# Shaping a minibinder against a GGDEF domain protein

The starting design is a 72-residue minibinder that lays two helices and their neighbouring loops against a GGDEF domain-containing protein from Halanaerobium saccharolyticum.

Target sequence, possibly one domain of the protein: MPENLNTEINNFFQADITDNPADILESNKLCRGETFECGPMTFSSIYSLEKRRSKRNNKDIYLVHLKINGTPSPDKLTKAEKILRNTVNKNLRENDVITRWKPRYYLILLVDIVPAVVDKILKRIRNIYNDNFPPAETSISYSYQKI

Starting binder: NSKKPIPNEDESPAERAESLRMIEAMARAMDAEALEIPLNILIKFGIGDEEELEILRRALEEKKRRERERNQ

The binder's first helix runs along target residues Arg100 to Arg104 and reaches Pro40 and Met41. Its second helix and the following loop cover the target's Tyr47, Leu63, Trp101 and Leu107, while Glu52, on a third helix, pairs with target Lys102. All structures and binding outcomes here are computed estimates, and none has been measured.

## The leading loop

What is the expected effect of p.Glu11Asp on binding? Essentially none. Binder Glu11 has no lasting partner, whereas the shorter aspartate forms a salt bridge with target Arg104, and binder Asp10 gains one with target Lys67. These pairs bring no clear benefit, so the starting design remains the current lead.

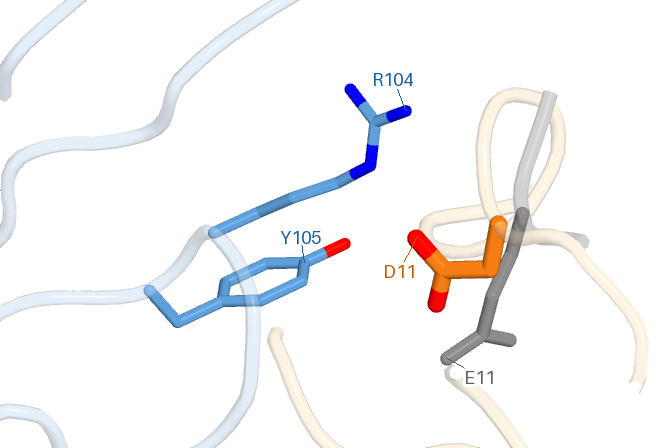
The p.Glu11Asp change, with the old side chain gray, the new one orange, and target Arg104 and Tyr105 blue. Only one of the repeated predictions is pictured each time, with dashes for its possible hydrogen bonds; the discussion ignores those that don't recur across predictions.

Does the p.Ile6Leu variant show higher predicted affinity than the current lead? No, the two are comparable. Neither isomer settles against the target from this loop position, and isoleucine stays.

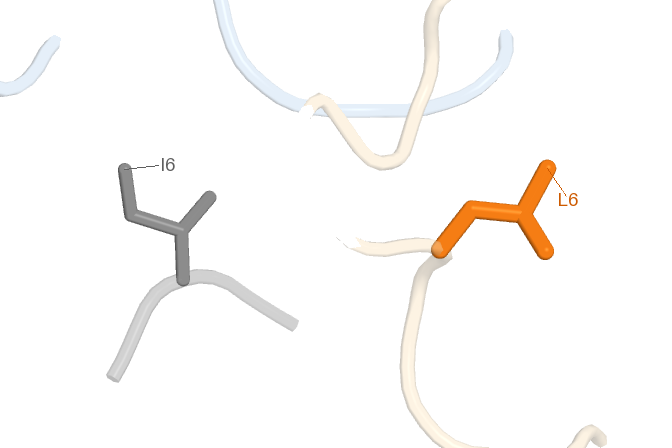
The p.Ile6Leu change, with the old binder overlaid on the new pose and no target residue close enough to draw.

## The second helix and the polar rim

How does p.Asn40Glu affect affinity? Predicted affinity increases. Binder Asn40 makes no steady contact, but glutamate lies against target Tyr47, hydrogen bonds to it and forms a salt bridge with target Lys51. Its reach and charge probably outweigh the packing lost by binder Asp10 and Glu52. This variant becomes the current lead.

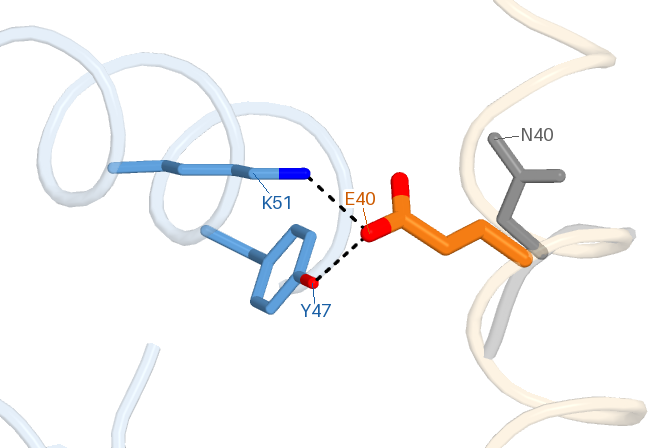
The p.Asn40Glu change, overlaid beside target Tyr47 and Lys51.

What should p.Asp10Leu, p.Ser19Val and p.Glu40Ile together do to binding? They are expected to weaken it greatly. In the current lead, Asp10 hydrogen bonds to the backbone of target Gly70, Ser19 rests on target Lys102, and Glu40 engages target Tyr47 and Lys51. Hydrophobic side chains cannot supply such polar bonds, but the variant cannot be placed reliably, so its contacts and the change responsible are unknown.

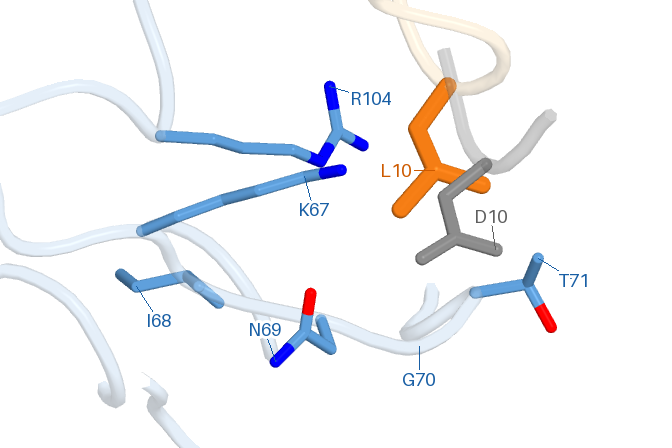
The p.Asp10Leu change near target Lys67, Gly70, Thr71 and Arg104.

## The first helix

Does combining p.Met22Trp, p.Ala25Arg and p.Glu52Asp enhance affinity? No, modelled affinity falls sharply. Binder Met22 leans on target Lys102, whereas the bulky tryptophan meets target Pro40. Position 25 stays out of contact, and Asp52 preserves the salt bridge to target Lys102. Tryptophan is a plausible culprit, though no variant isolates it.

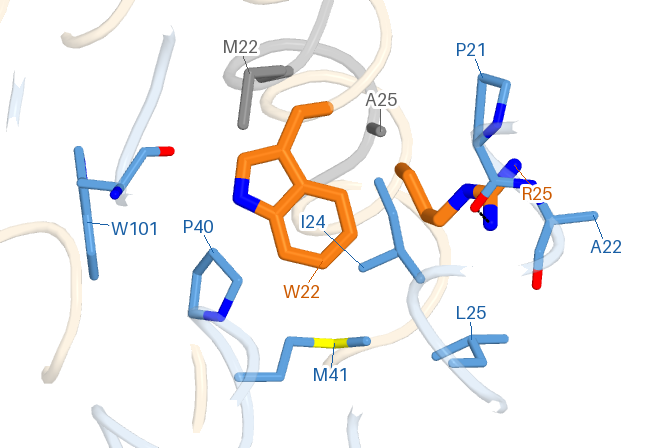
The p.Met22Trp and p.Ala25Arg changes, with target residues including Pro40, Met41 and Trp101.

What happens to affinity with p.Glu18Arg? It is predicted to drop steeply. Binder Glu18 pairs with target Arg100 and touches Pro103 nearby. Arginine puts positive charge beside Arg100, likely turning attraction into repulsion, and binder Met22 loses its hold on target Lys102.

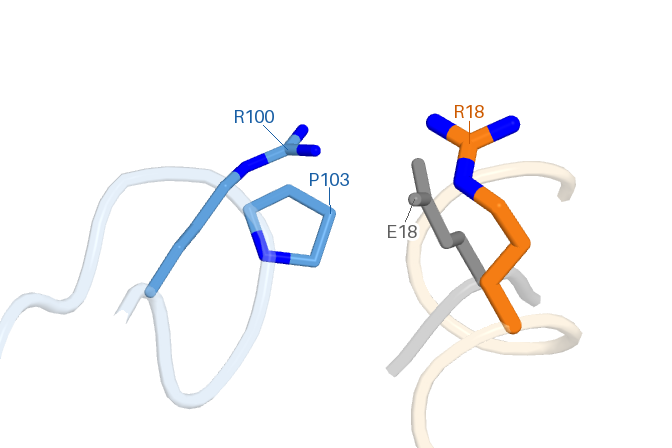
The p.Glu18Arg change beside target Arg100 and Pro103.

## The central patch and its flanking loops

What effect is expected from p.Met26Asp, p.Pro38Leu and p.Phe45Pro together? Binding is expected to strengthen. Binder residue 26 keeps target Pro40 but releases Met41 and Trp101. Residue 38 leaves target Trp101 and only grazes Pro40, Ser44 and Leu107. Residue 45 gives up the target's Leu63, Val64, His65 and Leu107, retaining Gln145.

Those losses hardly explain a gain, but the binder also shifts, bringing its Met22 onto target Arg100 and Trp101. Removing a helical proline and stiffening a loop with another may favor this seating, although no single change can take the credit. All three pass into the current lead.

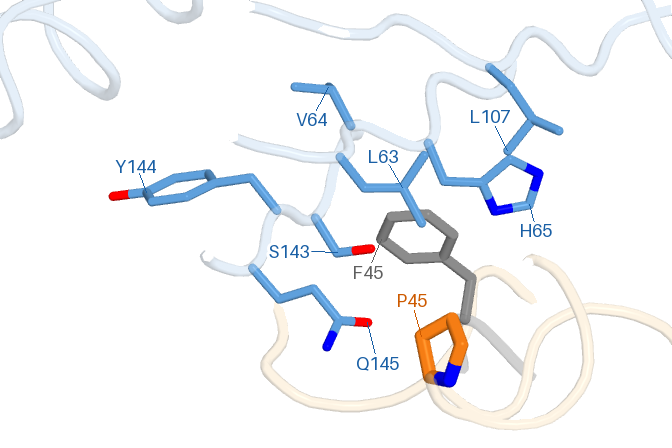
The p.Phe45Pro change near target Leu63, His65, Leu107 and Gln145.

Does p.Asn8Arg improve on the current lead? No, predicted affinity is lower. Binder Asn8 brushes target Lys67, Lys102 and Tyr105, while arginine brushes only Tyr105. Positive charge may be unwelcome near those lysines, but such faint contacts leave the cause uncertain.

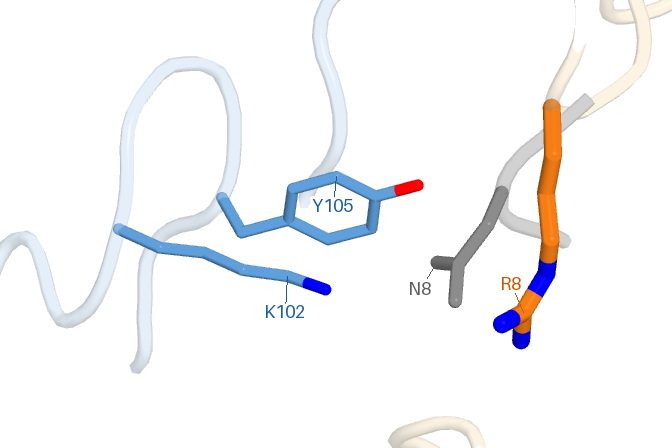
The p.Asn8Arg change near target Lys102 and Tyr105.

How does affinity respond to p.Asn1Ile, p.Leu38Ser and p.Pro45Thr? Computed affinity decreases greatly. Binder residue 1 remains free, Ser38 hydrogen bonds to target Ser44 and touches Trp101, and Thr45 trades target Gln145 for Leu63. Despite new polar contacts elsewhere, binder Met22 comes off target Arg100 and Trp101. That lost packing may matter more, though the three changes cannot be separated.

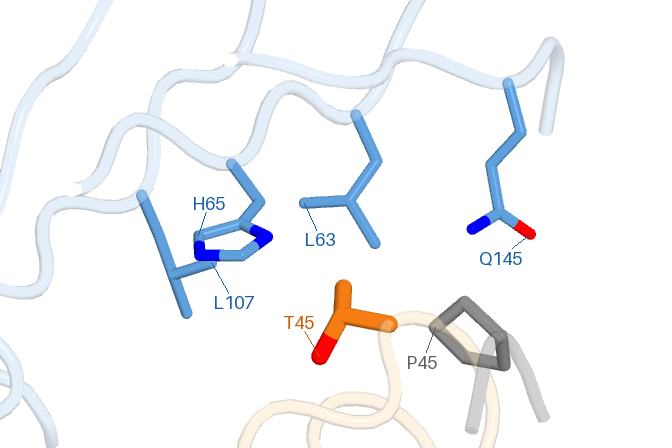
The p.Pro45Thr change among target Leu63, His65, Leu107 and Gln145.

What is p.Lys3Ala expected to do to binding? Nothing appreciable. Binder Lys3 has no stable contact, and alanine merely skims target Ser143 and Tyr144, probably burying too little surface to matter. The change is not kept.

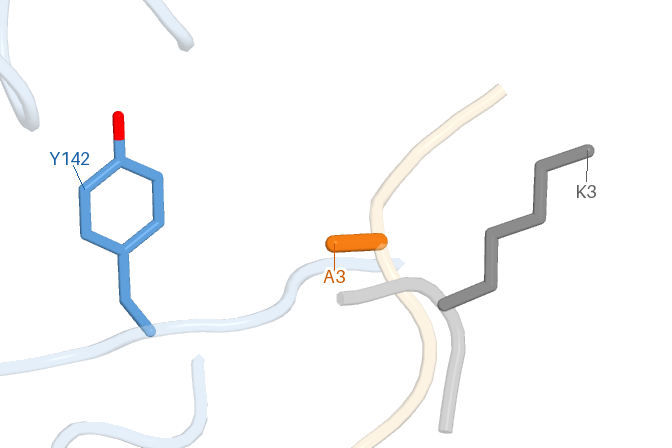
The p.Lys3Ala change near target Tyr142.

Does the p.Gly48Ala variant bind more tightly than the current lead? Yes, it is predicted to. Binder Gly48 scarcely reaches target Trp101, while alanine's methyl group sits against it. Binder Lys44 also leaves the like charge of target Lys51 and settles on the target's Leu63, Gln145 and Ile147. Closer packing and a less flexible loop could both contribute. Ala48 joins the current lead.

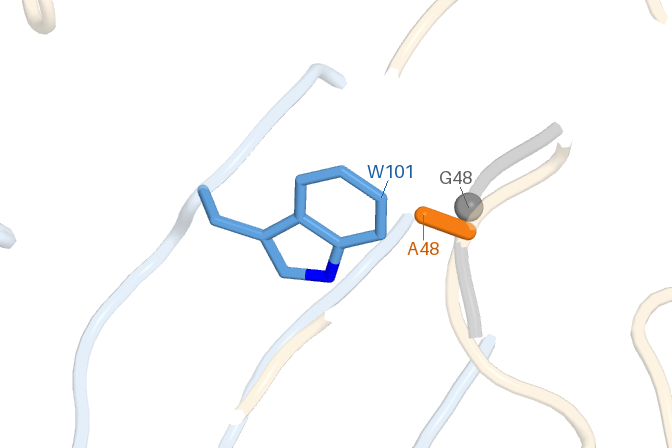
The p.Gly48Ala change beside target Trp101.

## Around the target's Pro40 and Met41

How does p.Leu38Val alter affinity? Predicted affinity falls a long way. Both side chains only graze target Pro40 and Ser44, so local contacts explain little. Further off, binder Met22 loses target Arg100 and Trp101, and binder Ile23 loses target Lys102. Valine branches close to the backbone and suits helices less well, which may disturb how the binder sits.

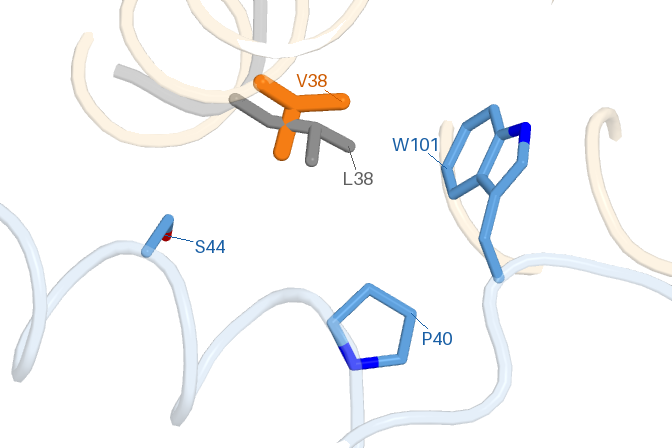
The p.Leu38Val change near target Pro40, Ser44 and Trp101.

What effect should p.Asp31Trp have? It is expected to diminish binding severely. Binder Asp31 lightly touches target Met41, whereas tryptophan presses on the target's Ile24 and Met41 and hydrogen bonds to its Ile17 backbone. The whole binder moves, separating its Asp10 from target Gly70 and its Glu15 from target Arg104. The new contacts seem to come at the cost of more useful ones.

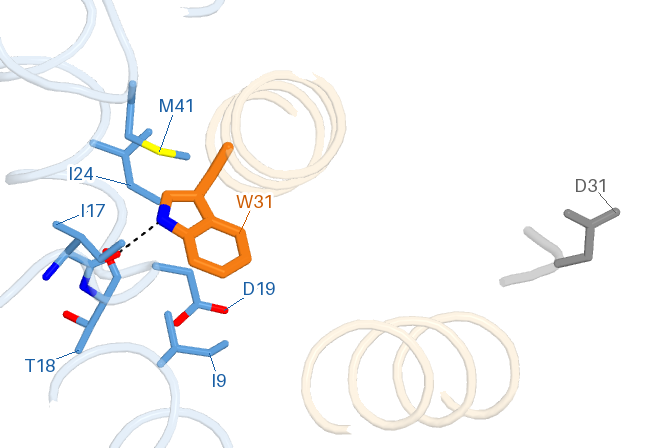
The p.Asp31Trp change, overlaid near target Ile17, Ile24 and Met41.

Does p.Met30Trp raise affinity above the current lead? No, modelled affinity declines. Either side chain covers target Pro40 and Met41. With tryptophan, however, binder Glu18 loses target Pro103, and binder Met22 loses target Arg100 and Trp101. The rigid ring may nudge the first helix away where flexible methionine fits.

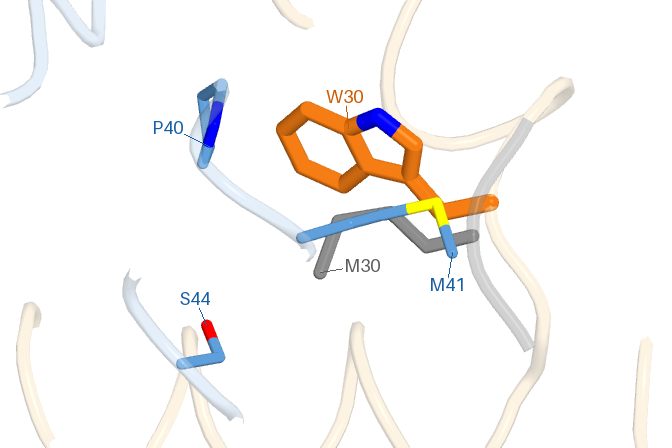
The p.Met30Trp change beside target Pro40, Met41 and Ser44.

## The edge near the target's Arg104 and Tyr105

What does p.Glu15Lys do to affinity? The prediction is a decrease. Binder Glu15 forms a salt bridge with target Arg104, while lysine finds no steady partner. Binder Glu18 and Met22 also lose some packing, suggesting that the charge pair helps hold this end of the helix down.

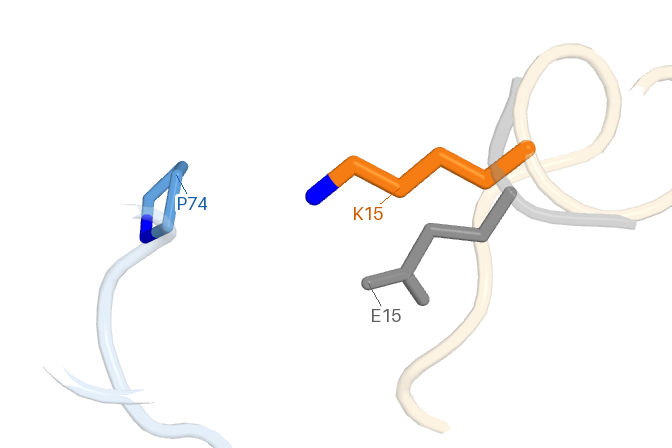
The p.Glu15Lys change, overlaid near target Pro74.

What is the expected effect of p.Asn8Leu? Binding should stay about the same. Binder Asn8, which now hydrogen bonds to target Tyr105, gives way to a leucine resting on target Asn69 and Gly70. The exchange appears even, and asparagine stays.

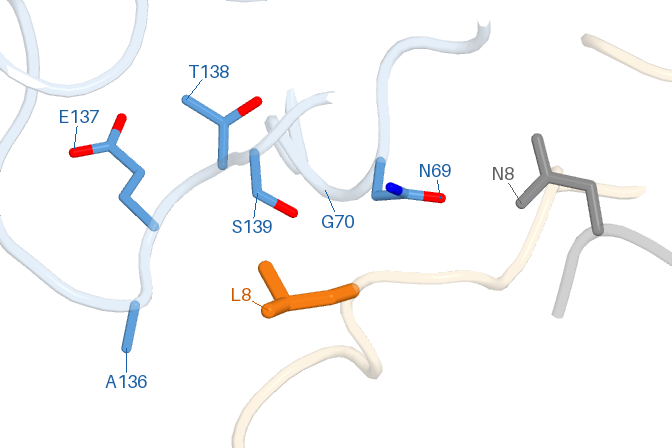
The p.Asn8Leu change, overlaid near target residues including Asn69 and Gly70.

## The helix faces

Does the p.Leu38Tyr variant show enhanced affinity? No, predicted affinity is comparable. Tyrosine sits more firmly on target Pro40 than leucine does. Binder Glu40 regains its hydrogen bond to target Tyr47, but binder Ile23 and Ile41 lose target Lys102 and Leu107 respectively. There seems to be room for a ring without any net reward, and leucine stays.

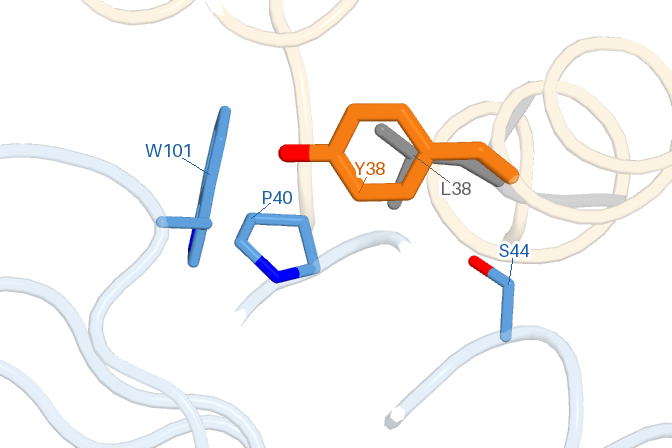
The p.Leu38Tyr change near target Pro40, Ser44 and Trp101.

How does p.Glu18Val affect affinity? No discernible effect is predicted. In the current lead, Glu18 rests on target Pro103 without its earlier salt bridge to target Arg100, and valine just brushes Pro103. A neutral residue therefore seems tolerable in this pose, but the change is not adopted.

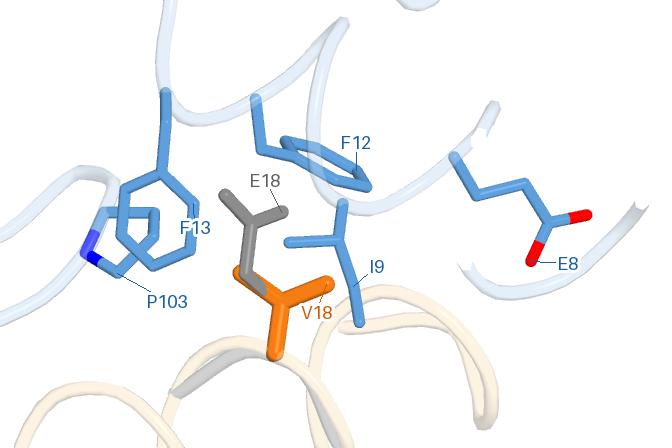
The p.Glu18Val change, overlaid near target Phe12, Phe13 and Pro103.

## The whole interface

The best design is the variant that introduces p.Gly48Ala, carrying p.Asn40Glu, p.Met26Asp, p.Pro38Leu and p.Phe45Pro with it. Its predicted binding is far better than the starting design's, and its interface is modelled with confidence.

Final binder: NSKKPIPNEDESPAERAESLRMIEADARAMDAEALEILLEILIKPGIADEEELEILRRALEEKKRRERERNQ

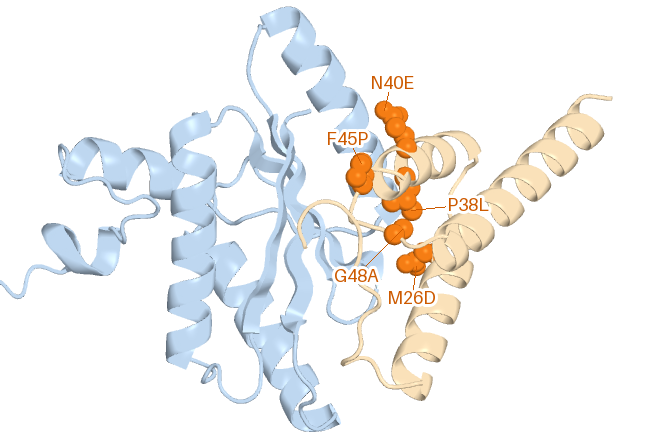
The final complex, with the target pale blue, the binder pale orange and the side chains that differ from the start as orange spheres.

The predictions favor a binder that surrounds target Trp101 with nonpolar side chains, here Met22, Ile23, Leu42, Ile47 and the small Ala48. Several weaker-ranked variants share a loss of Met22 packing. Next to this patch, binder Ile37 and Ile41 cover the target helix around Tyr47, and flexible Met30 suits target Pro40 and Met41. Binder position 38 accepts leucine or tyrosine, while Asp26 and Pro45 are supported only as a package with Leu38.

At the rim, the predictions favor acidic residues facing the target's basic ones: Glu40 at Lys51 and Glu15 at Arg104. Binder Glu52 likewise pairs with target Lys102, and binder Asp10 holds the backbone of target Gly70, though neither is changed alone.

The changes to avoid, on these predictions, are positive charge at binder positions 8, 15 and 18, valine at 38, and tryptophan at 30 or 31. An added contact seems to be worth little if it unseats the first helix.